Mutating a minibinder against a fern protein

The target was the Retrotransposon Copia-like N-terminal domain-containing protein from Ceratopteris richardii.

Target sequence: MANVDGMSQLTSDKLDKNNFHAWRFRMTNFLMGKGYWKYIEGENENALQLPERNRTADQVRAYEEWNQGARKIMYWLSVSIHDNMIGHIQDAKTPKEAWNSLVTLYETIATCRFRCGSGKAYHYLQRYS

Starting binder: NSNSNLSPEEREAQKEEVRERAKIVYKKVIERKAAAQGGALTESEKELMMEILEEDLEEELESEEFSFEDAMEDIEALQ

In silico complex, binder last:
Amino acid sequence: MANVDGMSQLTSDKLDKNNFHAWRFRMTNFLMGKGYWKYIEGENENALQLPERNRTADQVRAYEEWNQGARKIMYWLSVSIHDNMIGHIQDAKTPKEAWNSLVTLYETIATCRFRCGSGKAYHYLQRYS
Amino acid sequence: NSNSNLSPEEREAQKEEVRERAKIVYKKVIERKAAAQGGALTESEKELMMEILEEDLEEELESEEFSFEDAMEDIEALQ
């Protein structure tokens, strides 16, 4: 059963260049367990807008609810990344935008990792020890 | 190992070639990732990616296990 209180792990093992796939798995499952994945993939991807005039109470309530959920996700993302990375997501207009910025950055870094400094023989020996 | 016969100057020239080629391929990878996202990355975001990648590369170039041929294979695989 997925642990819906997994923020403790995400706060202690913050996203970095060496743990992207684990971070992505944990954060994805956390947001799904909270019912907030729809902000990343689904009906809440786009910010709700209020009309300039003739707003209904239902429109105002939906707008406020959307923004409350978005703020929760931004908080959860922010405590799962190092402080020096917060500036790169704080101007995002939607949680999807912040999510995509983090994923693109760290997935690109993971793809570009060189093995030239990895000590291929050392890594091989550790695998079989 | 074959690298033990290189002068310090030759070793640094190998590292500089890796830096030059890696910067080119990193830019290509970043542009491909931006296109795959369906939206443009800002120039500030691209600069951050380059900065992190270049810092990571410097760590690998300073490794005792640095190999010019392995680095060139990694660059080719990214192209």
């Amino acid at each position: 059963m997925a642990n819906v209180d997994g923020m403790s792990q995400l706060t202690s093992d913050k996203l970095d260049k060496n743990n992207f796939h684990a971070w992505r798995f944990r954060m994805t499952n956390f947001l799904m367990g909270k019912g907030y994945w729809k902000y990343i993939e689904g009906e809440n991807e786009n910010a709700l807008q209020l009309p300039e005039r003739n707003r209904t109470a239902d429109q105002v309530r939906a707008y406020e609810e959307w923004n409350q959920g978005a703020r929760k996700i931004m908080y959860w993302l922010s405590v799962s990344i190092h402080d020096n990375m917060i500036g790169h997501i704080q101007d995002a207009k939607t949680p999807k935008e912040a999510w995509n910025s983090l994923v693109t950055l760290y997935e690109t870094i993971a793809t570009c990792r060189f093995r030239c400094g990895s000590g291929k023989a050392y890594h091989y020996l550790q695998r079989y020890s | 190992n074959s690298n033990s016969n290189l002068s310090p100057e030759e070793r640094e020239a190998q590292k500089e070639e890796v830096r030059e080629r890696a910067k080119i391929v990193y830019k290509k990878v970043i542009e491909r990732k931006a296109a795959a996202q369906g939206g443009a990355l800002t120039e500030s975001e691209k600069e951050l990616m380059m900065e992190i990648l270049e810092e990571d590369l410097e760590e690998e170039l300073e490794s005792e296990e640095f190999s010019f041929e392995d680095a060139m294979e990694d660059i080719e695989a990214l192209q």

Every structure and outcome here was predicted by computer, with no binding measurements behind it.

The first candidate carried the binder mutations Q37N+D56N+E60Q. In helix 1, Q37 had hydrogen-bonded to target T104. In helix 2, D56 had formed a salt bridge with target K17, while E60 had lain against target F114 and C116, bonding to the F114 backbone. Computed binding went down. N37 and N56 only grazed the target, and Q60 kept just the C116 contact. Shorter reach and lost charge probably mattered, though the three effects could not be separated.

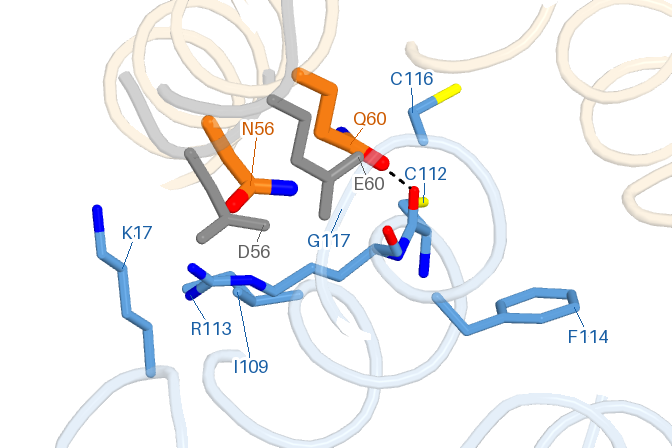
E60Q and D56N near target K17, R113, F114 and C116, with old side chains in gray, new ones in orange and target residues in blue. Only one of the repeated predictions is pictured each time, with dashes for its possible hydrogen bonds; the discussion ignores those that don't recur across predictions.

The starting design remained the baseline, the best so far and the parent of each candidate until bettered. A40G altered a loop alanine that had no lasting contact with the target. The modelled interaction was essentially unchanged. Glycine made no steady contact either, suggesting that the methyl group contributed little.

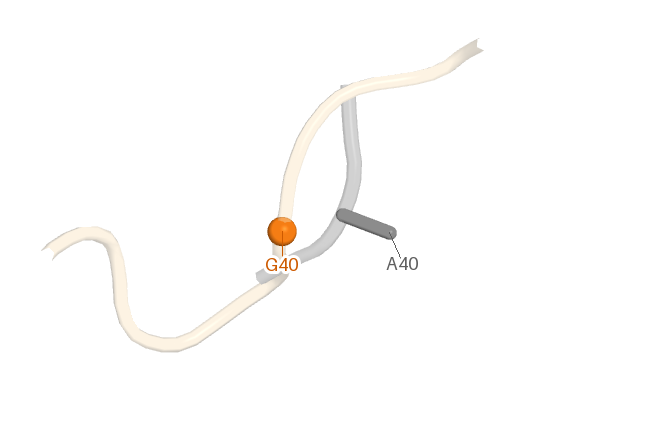
A40G, with no target residue near enough to draw.

M49Y replaced a helix 2 methionine that rested on target T104 and L105. This candidate was a poorer predicted binder. The model could not place it reliably on the target, so there were no trustworthy contacts to explain the loss.

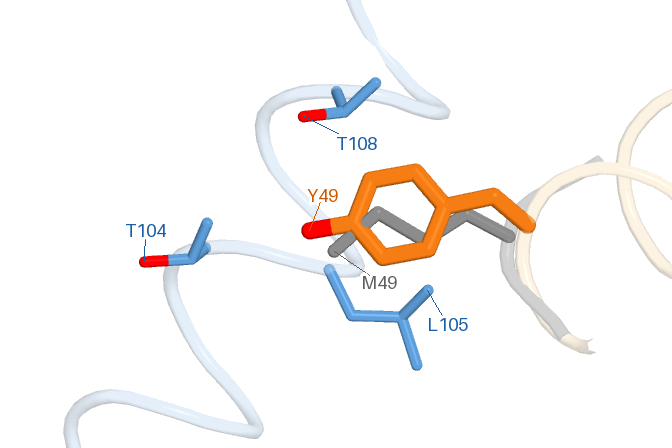
M49Y beside target T104, L105 and T108.

E60I+I75K changed two residues that touched target F114, one from helix 2 and one from helix 3. The calculation disfavored the pair. Neither new side chain held a contact, the binder shifted, and helix 3 lost further packing on target F114 and a salt bridge to target R115. A charged lysine was plausibly a poor substitute for isoleucine beside an aromatic ring, although I60 may have shared the blame.

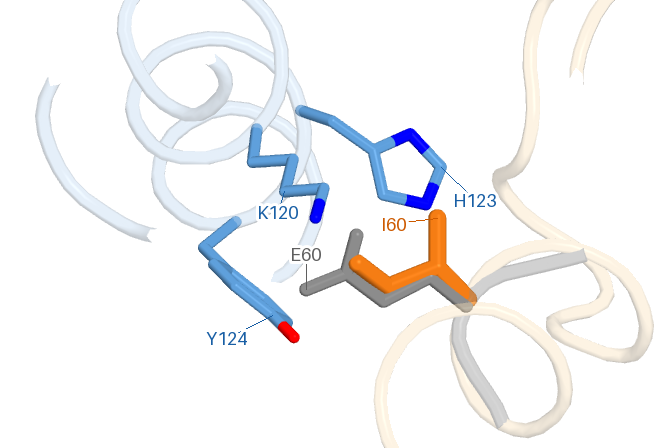
E60I with target K120, H123 and Y124, the old binder overlaid on the new pose.

In L53F+S63A+A71L, the helix 2 leucine had sat against target I109 and C112, the loop serine had no regular partner, and the helix 3 alanine had touched target F114. Computed binding fell steeply. No dependable bound arrangement emerged. Enlarging two interface side chains at once may have left too little room for the target.

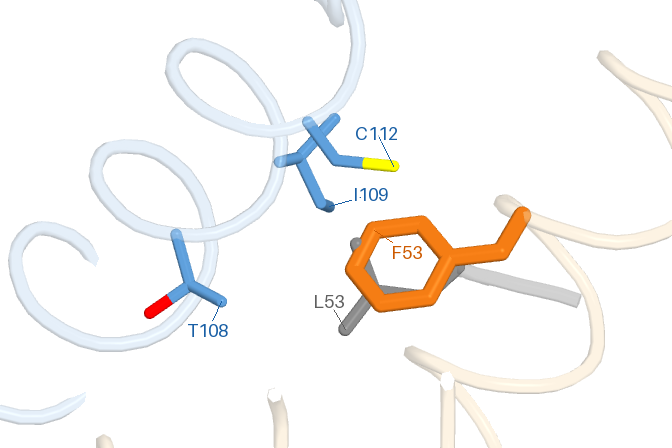
L53F among target T108, I109 and C112.

Q37S+F66W+S67Y shortened the glutamine bonded to target T104 and enlarged two loop residues, of which only F66 had even brushed the target, at C116. The modelled interaction got weaker. None of the replacements made steady contact, and helix 3 lost some of its hold on target F114 and R115. Serine was probably too short to reach T104, while the bulkier loop may have disturbed the neighboring helix.

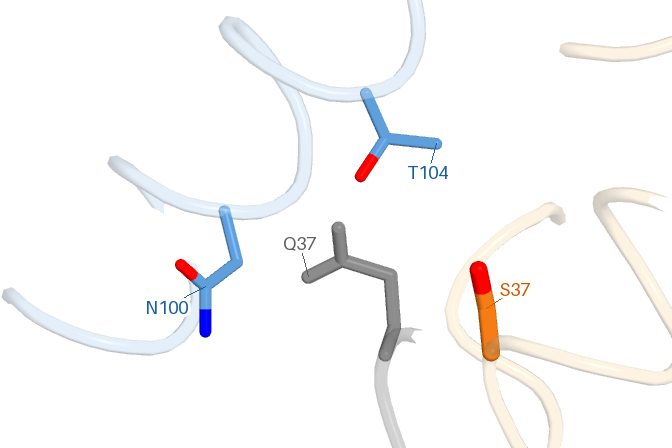
Q37S near target N100 and T104.

M49Y+E60A changed both the methionine lying on target T104 and L105 and the glutamate bonded to the backbone of target F114. The calculation favored this candidate, and it became the baseline. Y49 lay against target L105 and T108 and hydrogen-bonded to the L105 backbone, while A60 still touched F114. Since M49Y alone had been disfavored, E60A made the difference when tyrosine was present. Perhaps the small alanine let helix 2 settle in a way that accommodated the ring.

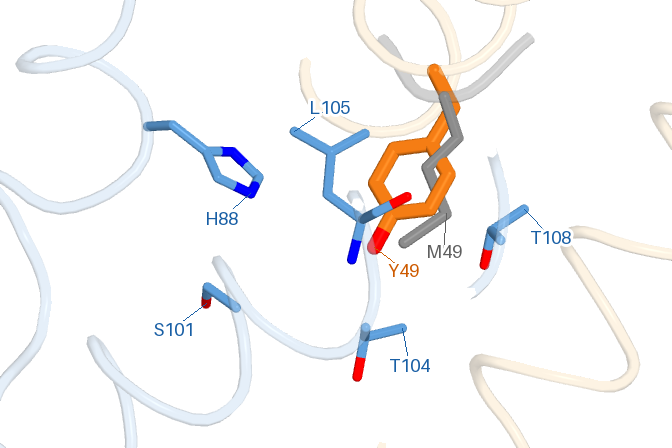
M49Y with target H88, T104, L105 and T108.

L48K+D56N altered a helix 2 leucine nestled against target M85 and H88, along with the aspartate paired with target K17. The result was much less likely to bind, by the model. K48 only skimmed H88, N56 traded the salt bridge for a hydrogen bond, and binder Y49 lost its backbone bond. Giving up a hydrophobic contact and a charge pair together was the likely cost.

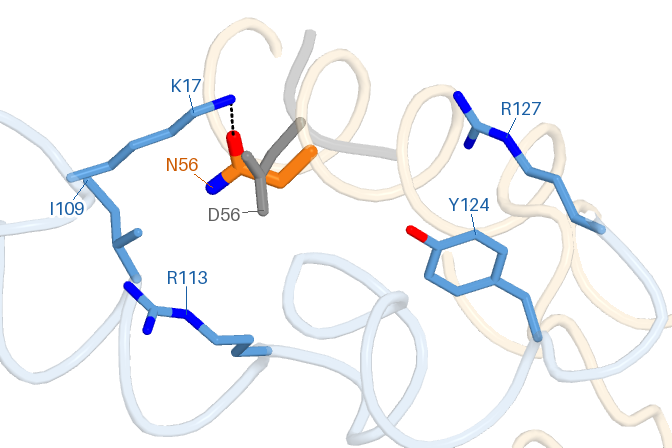
D56N near target K17, I109 and R113.

V29L+L53P involved two residues touching target C112, V29 from helix 1 and L53 from helix 2, the latter also meeting target I109. The calculation strongly disfavored it and found no reliable placement. Proline lacks the amide hydrogen that a helix uses for backbone bonding, so distortion of helix 2 was a reasonable suspect, though V29L was never tested alone.

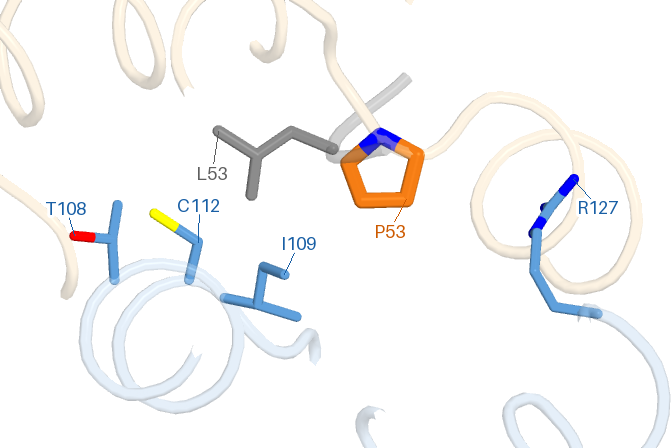
L53P overlaid on the earlier design's pose, near target T108, I109 and C112.

Y49R+A60E put charges in place of the tyrosine on target L105 and T108 and the alanine on target F114. This was a far poorer predicted binder, and its position on the target was uncertain. With E60 restored, it differed from the starting design only by arginine at 49, which suggested that a charge was unwelcome beside the nonpolar L105.

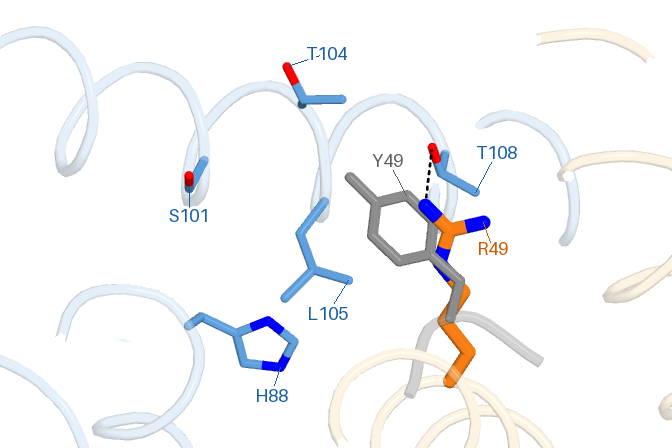
Y49R beside target H88, T104, L105 and T108.

Y49M+I52L+A60Y revisited the same two sites and added I52, a helix 2 residue in contact with target L105 and I109. Computed binding stayed about level, and the baseline was kept. M49 returned to target T104 and L105, L52 kept the isoleucine's partners, and Y60 touched target F114. The binder also shifted, bringing its Y26 onto F114 and its K33 into a salt bridge with target E107. Those gains may have offset the loss of the Y49 hydrogen bond.

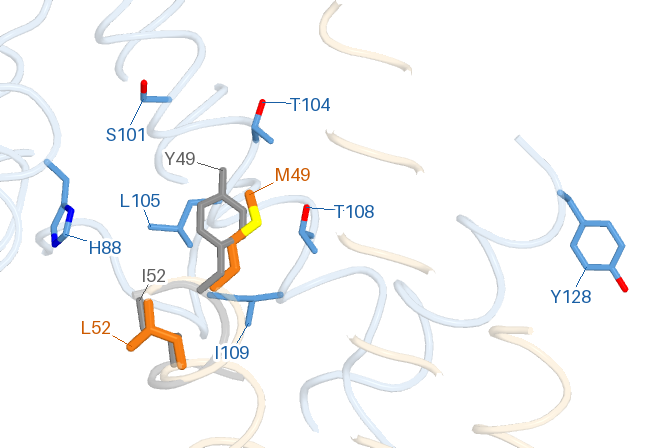
Y49M and I52L with target T104, L105, T108 and I109.

Q37Y placed an aromatic ring in helix 1, where glutamine had leaned on target T104. The model rated it less likely to bind. Tyrosine still touched T104, so the contacts did not explain the decline.

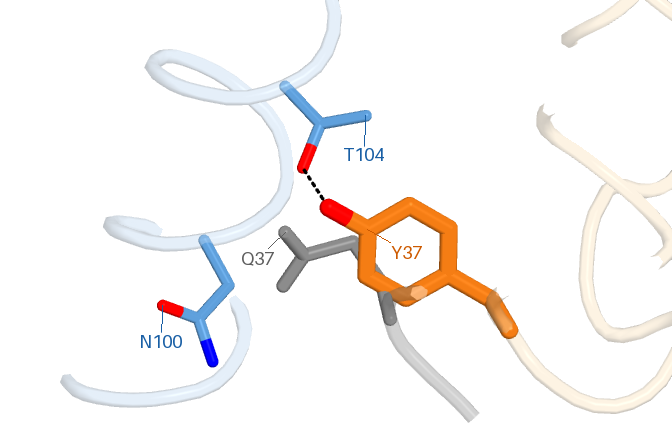
Q37Y next to target N100 and T104.

Y49H+I52W+E65L replaced two residues covering target L105, plus a loop glutamate at the fringe of target C116. The modelled interaction weakened. H49 kept the tyrosine's packing but not its hydrogen bond, W52 spread across target K17, M85, L105 and I109, and L65 stayed peripheral. Histidine may have been too short to make the bond, and the broader tryptophan contact evidently did not rescue the combination.

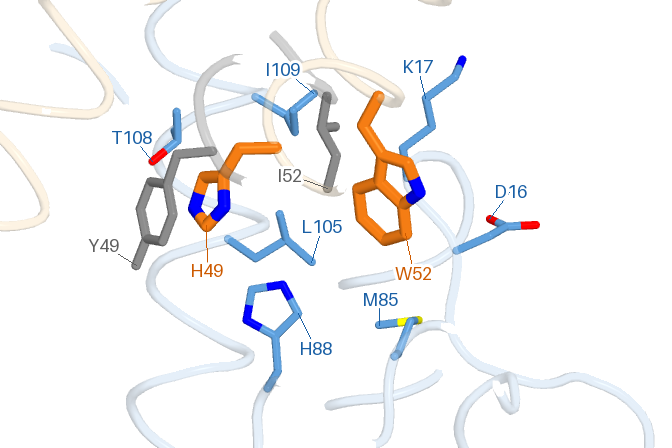
Y49H and I52W among target K17, M85, L105, T108 and I109.

E20R+K33A+I52L combined two helix 1 mutations with one in helix 2. E20 had no steady partner, K33 had rested on target T108, and I52 on target L105 and I109. Computed binding went up, and all three were carried into the new baseline. R20 made no lasting contact, A33 only brushed the target, and L52 kept the same neighbors. The contacts offered no clear reason, although alanine and leucine both suit helices and might have steadied the binder.

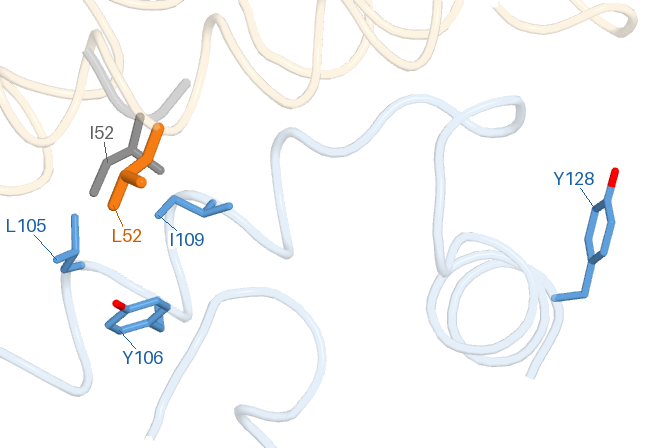
I52L near target L105, Y106 and I109.

D56P+D70Y+A71S removed two aspartates, D56 paired with target K17 and R113, and D70 in helix 3 paired with target R115. It also replaced the alanine at 71 that touched target F114. The modelled interaction became far weaker, with no convincing bound structure. Lost charge pairs and a proline within helix 2 were both plausible causes.

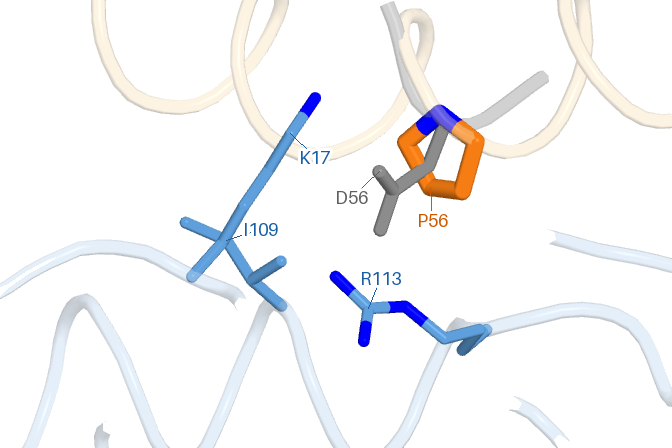
D56P overlaid on the earlier design's pose, with target K17, I109 and R113.

L52W+D70Y+L78I changed the leucine on target L105 and I109, the aspartate paired with target R115, and a helix 3 leucine on target T111 and C112. Predicted binding dropped sharply. The binder moved, and W52 left L105 for target D16 and K17 while keeping I109. Y70 touched R115 and made a backbone hydrogen bond but no salt bridge, and I78 lost T111. Tryptophan may have been too bulky here, though both of its appearances came with other mutations.

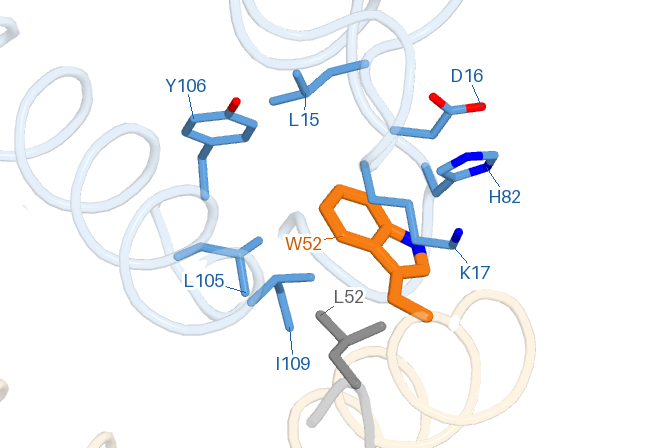
L52W with target D16, K17, L105 and I109.

A40G was then tried on the current baseline, where the loop alanine still lacked a stable target contact. The calculation showed no real preference, and alanine stayed. Glycine again found no partner, consistent with a position that had little role at the interface.

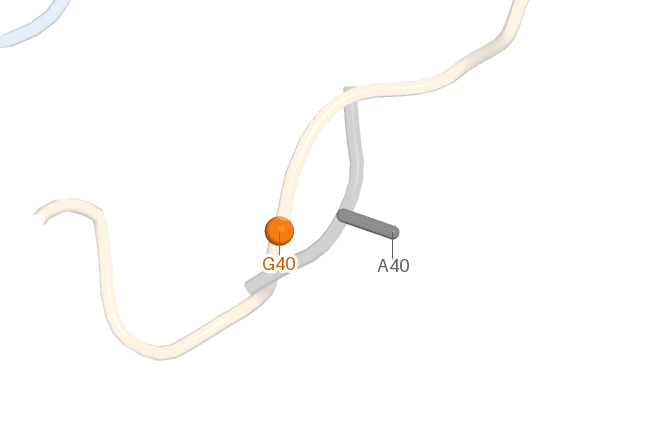
A40G, with no target residue within drawing distance.

E51K reversed the charge of a helix 2 residue that had no persistent contact with the target. It gave a better predicted binder and became the baseline. K51 made no steady contact either, so direct interactions did not account for the gain. Longer-range electrostatics or less repulsion within this glutamate-rich helix could have contributed.

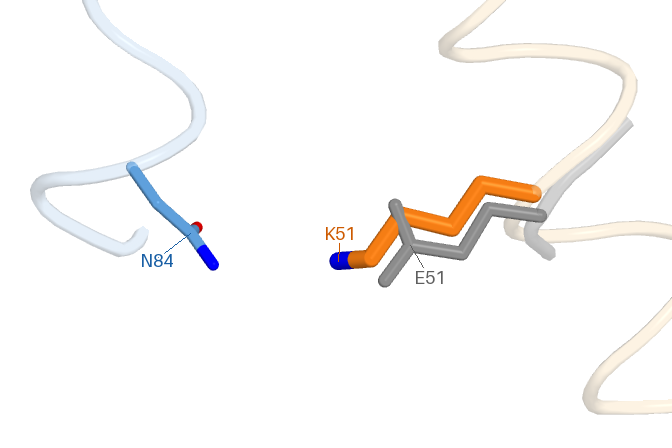
E51K with target N84.

Y49M put methionine back in place of the tyrosine that covered target L105 and T108 and bonded to the L105 backbone. Computed binding declined, so tyrosine was retained. M49 touched target T104, L105 and T108 but made no such bond, and binder V18 lost contact with target F114. This single mutation showed that the model preferred tyrosine in this background, probably for its combination of packing and hydrogen bonding.

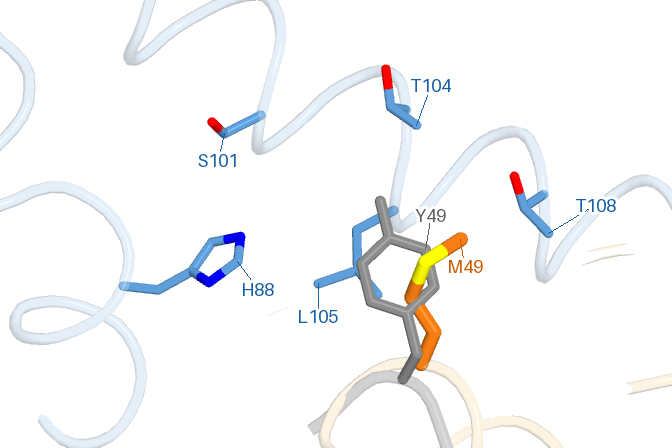
Y49M beside target S101, T104, L105 and T108.

The best design overall was E20R+K33A+M49Y+E51K+I52L+E60A, a far better predicted binder than the start, with a confidently modelled interface.

Final binder: NSNSNLSPEEREAQKEEVRRRAKIVYKKVIERAAAAQGGALTESEKELYMKLLEEDLEEALESEEFSFEDAMEDIEALQ

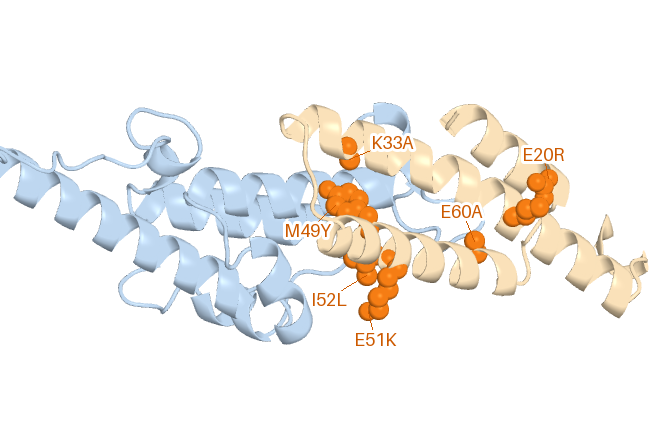
The whole final complex, with the target in pale blue, the binder in pale orange and side chains that differ from the start as orange spheres.

For this target, the predictions favored a hydrophobic stripe along binder helix 2: L48 against target M85, H88 and L105, L52 against target L105 and I109, and L53 against target I109 and C112. Tyrosine at binder position 49 added a hydrogen bond to the target backbone, but its benefit depended on context, appearing with alanine at 60 and not with glutamate. Binder V18, L57, A60, A71 and I75 gave target F114 nonpolar surroundings, while binder Y26, V29 and L78 covered target C112.

Around that core, the favored designs kept acids facing the target's positive charges, with binder D56 and E59 at target K17, D56 also at target R113, and binder D70, E73 and D74 at target R115. They also kept binder Q37 on target T104, and lysine at binder position 51 helped without a steady contact.

The predictions argued against prolines in helix 2, charged residues at binder positions 48, 49 and 75, extra bulk at 52, 53 and 71, and removal of the acids at 56 and 70. Most of those warnings came from combined mutations, so they were less certain than the isolated preferences for Q37, K51 and, alongside A60, Y49.